# Side-chain choices for a minibinder against a Flavobacterium DUF4878 protein

The target is a DUF4878 domain-containing protein from Flavobacterium.

Target sequence: MKQLKLAALALVLSLSLSSCSGNGPEDTAKKFIEYTNQGKFSKAKELSTDKTAAMLGMAEGFAQGKMEEMKEKNKDVKVEITSSEVNEDKATVKFKLTGGENTSGSENQLNLVKVDGEWKVDMNKEGAR

Starting binder sequence: MTNLEFFRYMIKEAKQDPEKRKLLKRDKELQEAVKIAKSENVKNPYQDTLYFAMRLAELLEELKKQ

The two are predicted to dock like this:
């Protein structure tokens, strides 16, 4: 009984210690958007479900010659999280992109799922229209 | 480069390959993706265009192995 409670407490502390980055769905979403805007698809894959990461890897080849252009065009873009909703292991993060070309008035969302205690971007056709 | 511009670039590059061009015209999901790339009124511009860019790459890779 006490050992189970101590183990649960230690698990919570371990999560806190390892949580310097990407703990909530808003933080995961913001980092993912920033990485893709910079053409850093390898880092974006780390914030994604396995399926989404595989799809990113297939698209990465097309981005190879465009990474510097993406970074330069997006250098002044800011990510503004406007809201988020969490329902069990699923989250939706709404955000705006401001400060760059063709970002004025952009309304966007990302869908995330919690996998092994971490929020991961889950891109699928259901969230795309 | 925006996600929409990147997606349009991928379509342009794929059309330079005759086999990929045939896939873009024949596959219903790829045809839907091309329609999204031409749209100016996308509900979730970031997620929609990135998803369809990634899906385009995935489908072209899968169908190439057939």

All structures and outcomes here come from computation, not from measurement.

## Binder helices 1 and 4 around target F62

Binder F6, in helix 1, rests against target F41, F62 and A63. In which direction does F6E shift affinity?

Prediction: Downward; affinity likely drops sharply. The variant has no reliable bound position, probably because a charged carboxylate is a poor substitute for an aromatic ring in this nonpolar patch. The starting binder remains the parent sequence, the best design so far and the basis for the next edit.

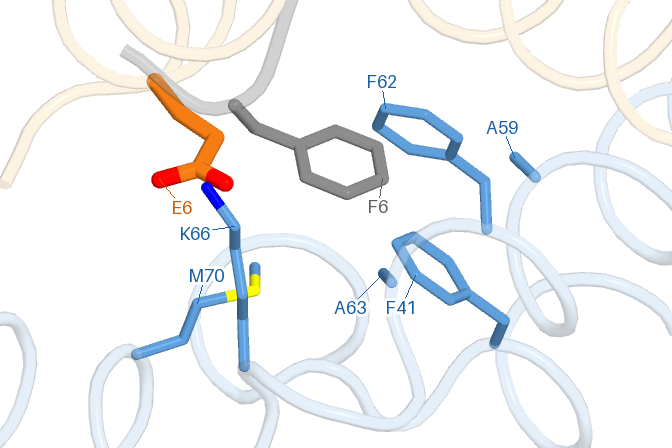
F6E near target F41, F62, A63 and M70, with the old side chain gray, the new one orange and target residues blue. In every panel, a dashed line is a polar contact in that particular model; a bond that most other predictions lack is treated as absent in the text.

Binder A57, in helix 4, sits against target M58, A59 and F62. What is A57I likely to do to binding?

Prediction: Likely diminish it greatly. No convincing complex emerges, which suggests that isoleucine is too bulky for the space around alanine's methyl group. A57 stays.

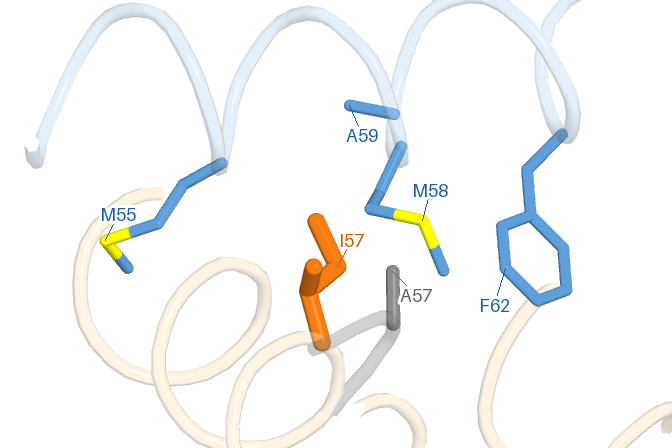
A57I beside target M55, M58, A59 and F62.

Binder A53, also in helix 4, makes no consistent contact with the target. After A53L, does the binder hold on more or less avidly?

Prediction: More avidly, it seems. Leucine reaches target M55, M58, A59 and F62, plausibly filling a hydrophobic gap. The binder also shifts: its first three residues gain contacts with target E69, K73 and N37, while its M1 leaves target M70 and its Y46 loses target F32 and a hydrogen bond to N108. A53L joins the parent sequence.

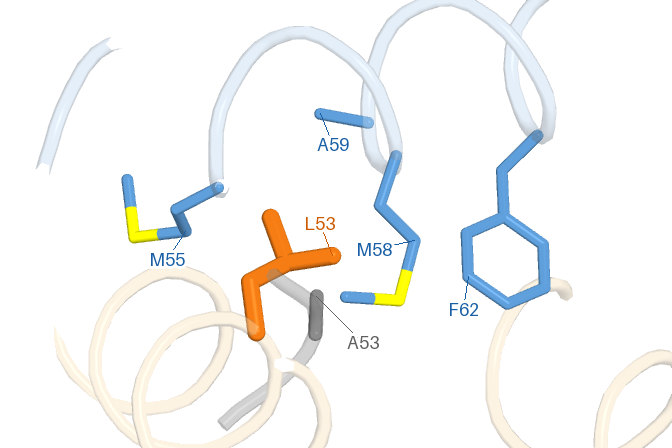
A53L among target M55, M58, A59 and F62.

## Helix 4 and the loop leading into it

Binder N44, in the loop before helix 4, hydrogen-bonds to target N108. How does N44R affect complex formation?

Prediction: Complex formation is expected to be favoured. Arginine lies against target S106 and hydrogen-bonds to the E107 backbone, while binder Q47 gains a bond to the backbone of target G127. A longer hydrogen-bond donor may reach this target loop more easily. N44R is carried forward.

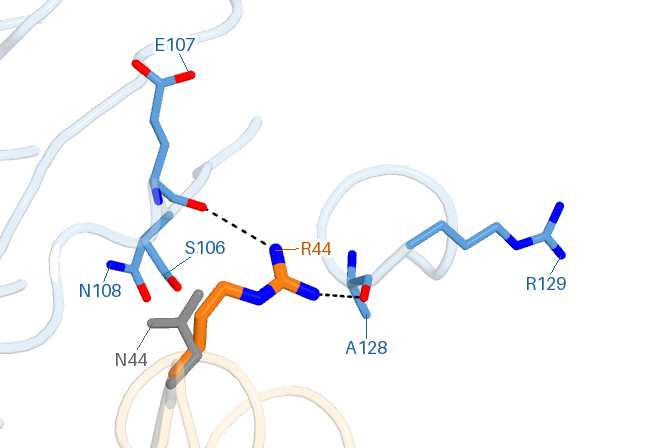
N44R near target S106, E107 and N108.

Binder A57 now touches target M55. Which way does A57T move affinity?

Prediction: Upward; affinity likely rises. Threonine meets both A54 and M55 of the target. Binder L50 and M54 also gain target M55, and Y51 gains target M123, although binder F6 and R44 lose some packing. A modest increase in size seems to seat the helix more snugly. A57T enters the parent sequence.

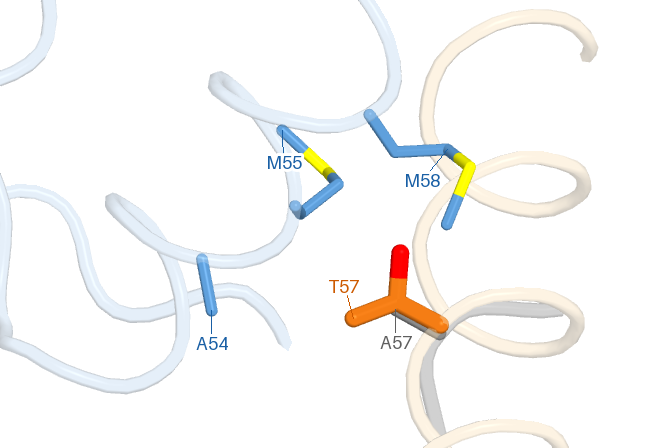
A57T beside target A54, M55 and M58.

With binder T57 lying against target A54 and M55, what is T57I likely to do to binding?

Prediction: Likely weaken it severely. The binder finds no dependable placement. Isoleucine fares badly here in both backgrounds, and since threonine is also beta-branched, excess bulk is a likelier cause than branching alone. T57 stays.

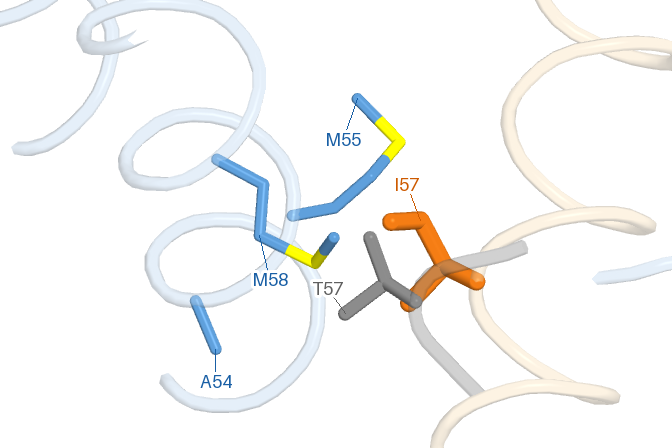
T57I beside target A54, M55 and M58.

Binder P45 begins helix 4 and only grazes target N102. After P45R, is binding more or less avid?

Prediction: Far less avid, it seems. No well-defined complex is modelled. So slight a contact does not explain the loss; proline's rigid ring may instead shape the start of the helix. P45 is retained.

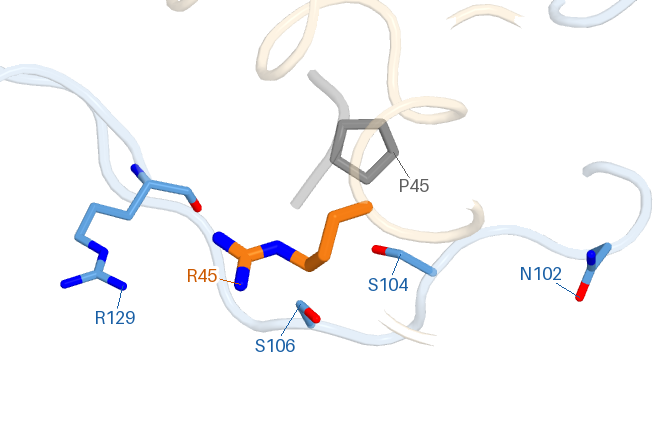
P45R near target N102, S104, S106 and R129.

## The binder's N-terminal end

Binder T2, in the opening loop, touches target K73 and E101. What does T2Y mean for complex formation?

Prediction: Complex formation is expected to be strongly disfavoured. Tyrosine lands elsewhere, on target T36 and A59, and binder M1 trades target K66 and E69 for N37, F41 and M70. The large ring apparently displaces the terminus from its backbone hydrogen bonds with target E69. T2 stays.

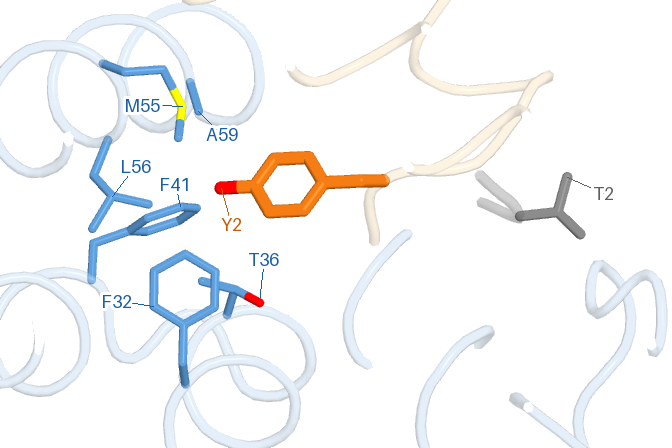
T2Y near target T36, F41 and A59, with the old binder laid onto the new pose.

Binder F6 now leans on target F62 and A63. In which direction does F6L shift affinity?

Prediction: Downward; affinity likely falls a long way. Leucine touches target M70 instead, and the salt bridge from binder E5 to target K73 disappears. Taken with F6E, this suggests that the site needs a broad aromatic ring and that hydrophobicity alone is insufficient. F6 is kept.

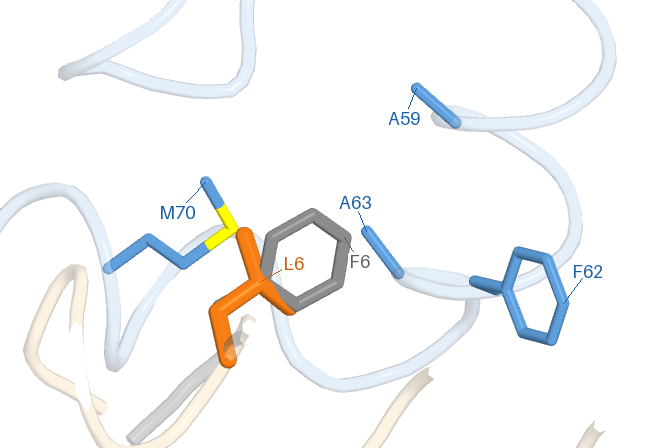
F6L among target A59, F62, A63 and M70.

## The face of helix 4 and its neighbours

Binder R44 hydrogen-bonds to the backbone of target E107. What is R44F likely to do to binding?

Prediction: Likely diminish it greatly. The bound arrangement becomes uncertain. Asparagine and arginine both hydrogen-bond to this stretch of the target, so phenylalanine's lack of a polar group is a plausible cause. R44 remains.

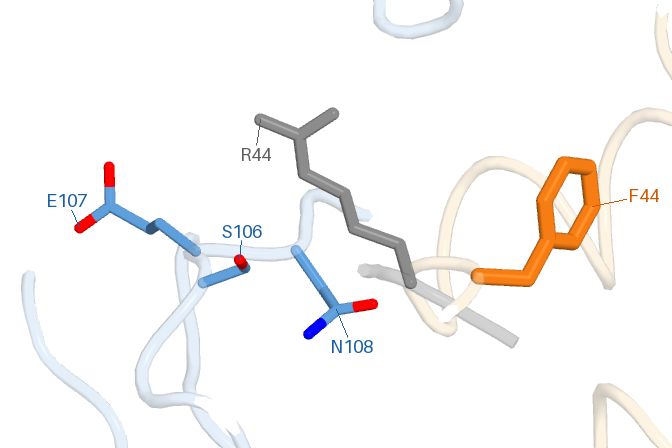
R44F near target S106, E107 and N108, with the variant laid onto the earlier design's pose.

Binder L53 nestles among target M55, M58, A59 and F62. After L53I, does the binder attach more or less avidly?

Prediction: Less avidly, it seems. Isoleucine keeps target M55 and A59 but misses M58 and F62, and binder L50 loses target M55. Branching closer to the backbone probably spans this patch less well, despite the equal size. L53 stays.

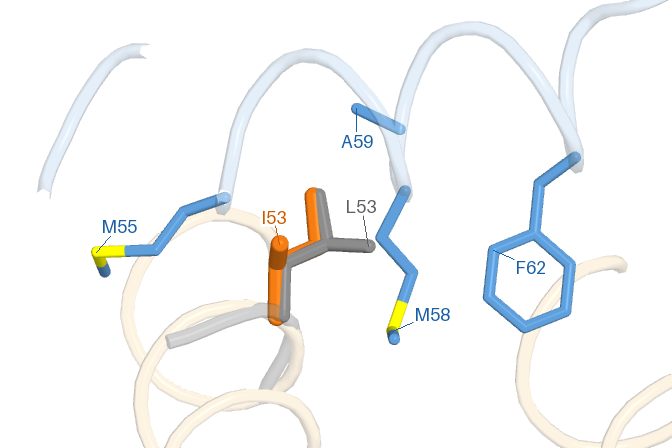
L53I among target M55, M58, A59 and F62.

Binder Q47, early in helix 4, touches target N108 and hydrogen-bonds to the Q109 backbone. How does Q47M affect complex formation?

Prediction: Complex formation is expected to be favoured. Methionine gives up the hydrogen bond but keeps N108 and adds F95 and L110 on the target's strands. Covering these nonpolar side chains likely outweighs the lost bond. Elsewhere, binder F6 regains target M70 and binder L50 loses target M55. Q47M joins the parent sequence.

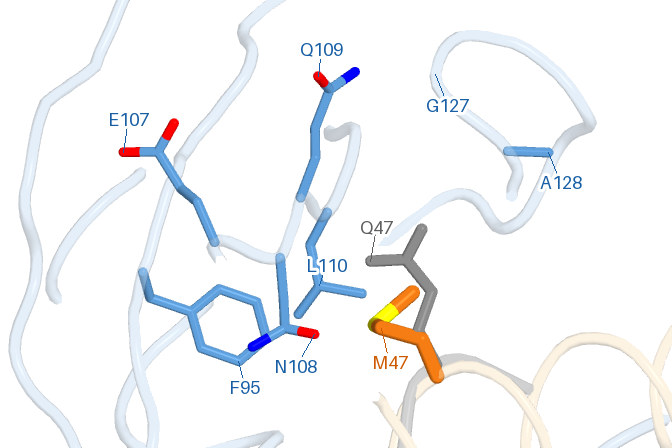
Q47M near target F95, N108, Q109 and L110.

Binder K20, in helix 2, lies against target F62. Which way does K20S move affinity?

Prediction: Downward; affinity likely drops. Serine scarcely reaches the ring, which lysine's long hydrocarbon stem probably helps to cover. Helix 1 makes some new contacts, but binder F6 loses target F62, L53 loses target M58, and E5 loses its salt bridge to target K73. K20 is kept.

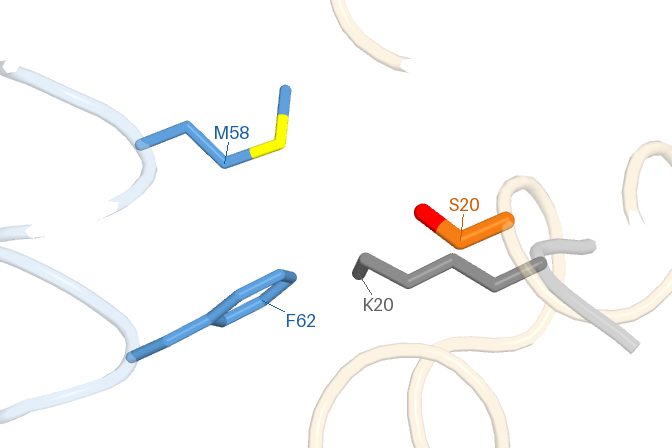
K20S with target M58 and F62.

## Helix 4 beside target M123

Binder M54, in helix 4, contacts target M55, M123, N124 and K125. What is M54Q likely to do to binding?

Prediction: Likely little or nothing. Glutamine retains target M55 and M123 and hydrogen-bonds to the M123 backbone, perhaps offsetting the loss of N124 and K125. Its similar length and flexibility may let it stand in for methionine. The parent sequence keeps M54.

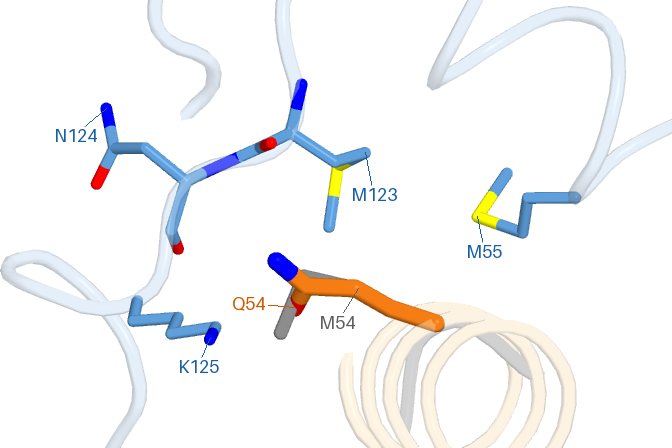
M54Q beside target M55, M123, N124 and K125.

Binder L50, one helical turn earlier, touches target M123. After L50M, is binding more or less avid?

Prediction: Apparently neither; binding looks about the same. Methionine keeps target M123 and adds T36. Binder Y51 trades target M123 and A128 for K125, and binder R55 no longer sits near that lysine's like charge. The gains and losses may cancel, and L50 stays.

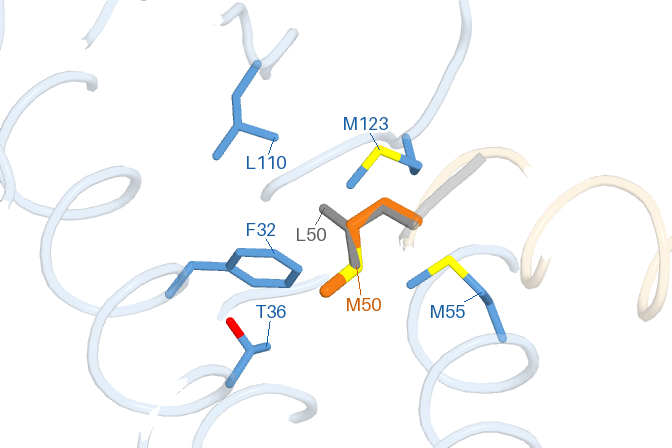
L50M near target F32, T36 and M123.

## The edge of the interface along helix 1

Binder A14, in helix 1, makes only glancing contact with target F62. What does A14D mean for complex formation?

Prediction: Complex formation is expected to be strongly disfavoured. No trustworthy bound structure results, and direct contacts offer little explanation. Aspartate is charged and a poor helix former, so it may disturb the binder's own fold. A14 remains.

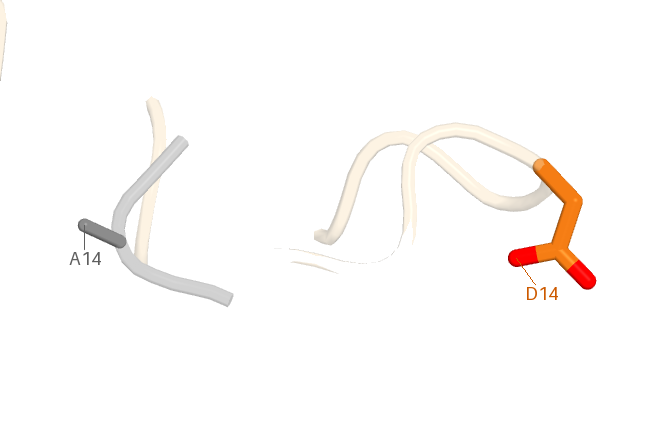
A14D with the variant laid onto the earlier design's pose and no target residue close enough to be drawn.

Its neighbour, binder E13, rests on target F62. In which direction does E13Y shift affinity?

Prediction: Downward; affinity likely drops. Tyrosine still touches target F62, and binder L50 gains target M55, so the contacts do not account for the decline. E13 is retained.

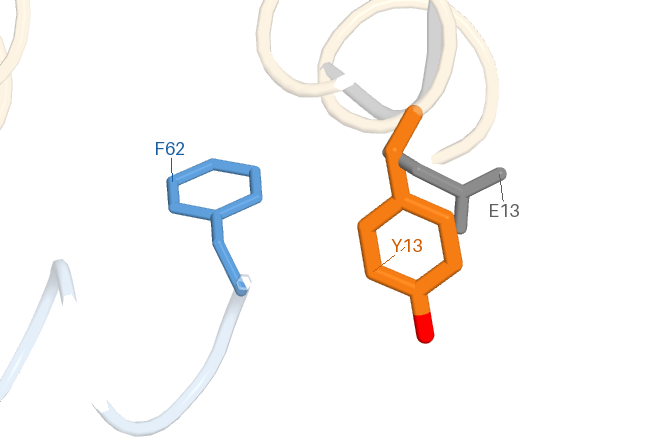
E13Y beside target F62.

## Large side chains along helix 4

Binder M54 spans target M55 and the loop from M123 to K125. What is M54L likely to do to binding?

Prediction: Likely weaken it severely. Leucine contacts target M55, L56 and M123 but not N124 or K125, and the backbone of binder K43 loses its hydrogen bond to target S104. Since glutamine is tolerated, reach and flexibility seem to matter more here than hydrophobicity. M54 stays.

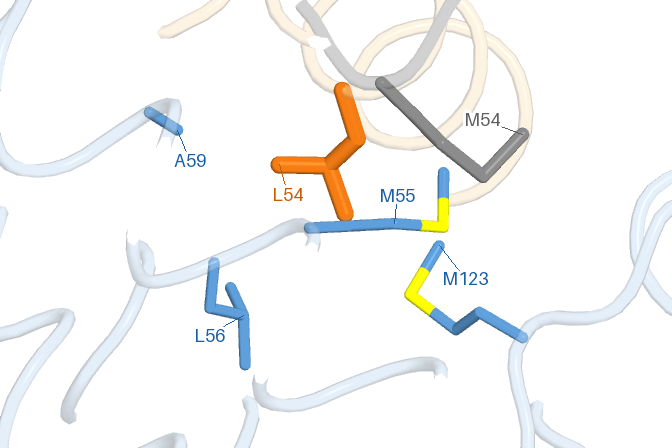
M54L near target M55, L56 and M123, with the old binder laid onto the new pose.

Binder Y46, near the start of helix 4, sits among target I33, N37, F95 and L97 and hydrogen-bonds to T36. After Y46V, does the binder hold on more or less avidly?

Prediction: Much less avidly, it seems. Valine keeps only target L97, presumably leaving the pocket underfilled, and cannot supply the hydrogen bond. New contacts from binder T2, F6 and L50 do not appear to compensate. Y46 is kept.

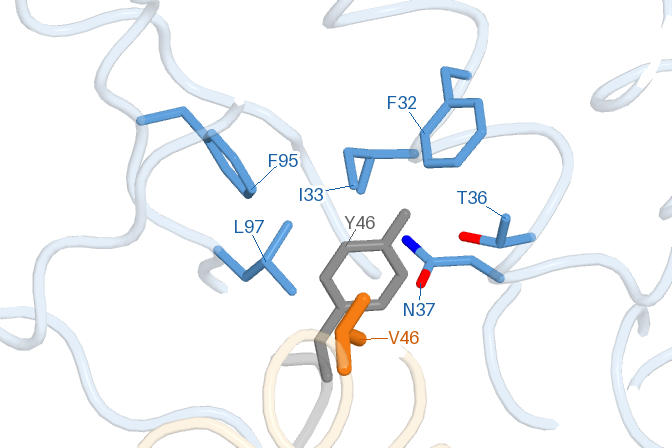
Y46V among target I33, T36, N37, F95 and L97.

## The whole interface

The best design overall is N44R+Q47M+A53L+A57T. It is predicted to bind far better than the starting binder, and its interface is modelled with confidence.

Final binder sequence: MTNLEFFRYMIKEAKQDPEKRKLLKRDKELQEAVKIAKSENVKRPYMDTLYFLMRLTELLEELKKQ

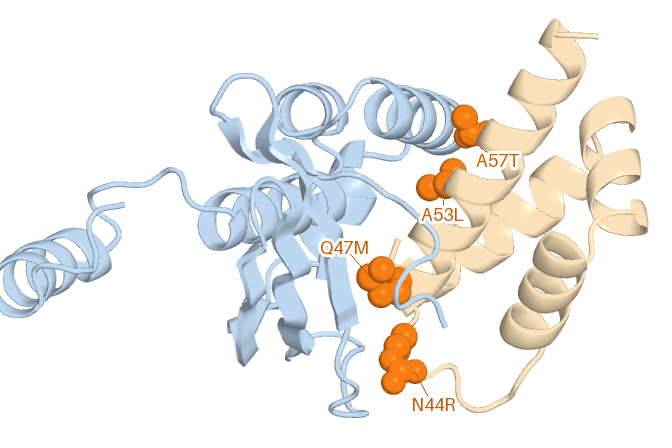
The final complex, with the target pale blue, the binder pale orange and the side chains that differ from the start as orange spheres.

The predictions favour a binder whose helix 4 closely fits the target's nonpolar surfaces. That means tyrosine at 46 to fill the pocket by target T36, methionine at 47 to cover target F95 and L110, leucine at 53 to span the patch from target M55 to F62, and a compact threonine at 57. Position 54 suits a long, flexible methionine or glutamine, while 50 accepts leucine or methionine.

Around this core, they favour binder F6 and K20 against target F62, and a hydrogen-bonding arginine at 44. Binder T2, E13, A14 and P45 each outperform the one alternative tried, even though the last two hardly meet the target.

The changes to avoid, on these predictions, are a bulky side chain at 2 or 57, loss of the ring at 6 or 46, a short side chain at 20, an aromatic at 13 or 44, aspartate at 14 and arginine at 45. Even conservative swaps such as L53I and M54L reduce predicted binding, which suggests that this target needs a matching shape as well as a hydrophobic surface.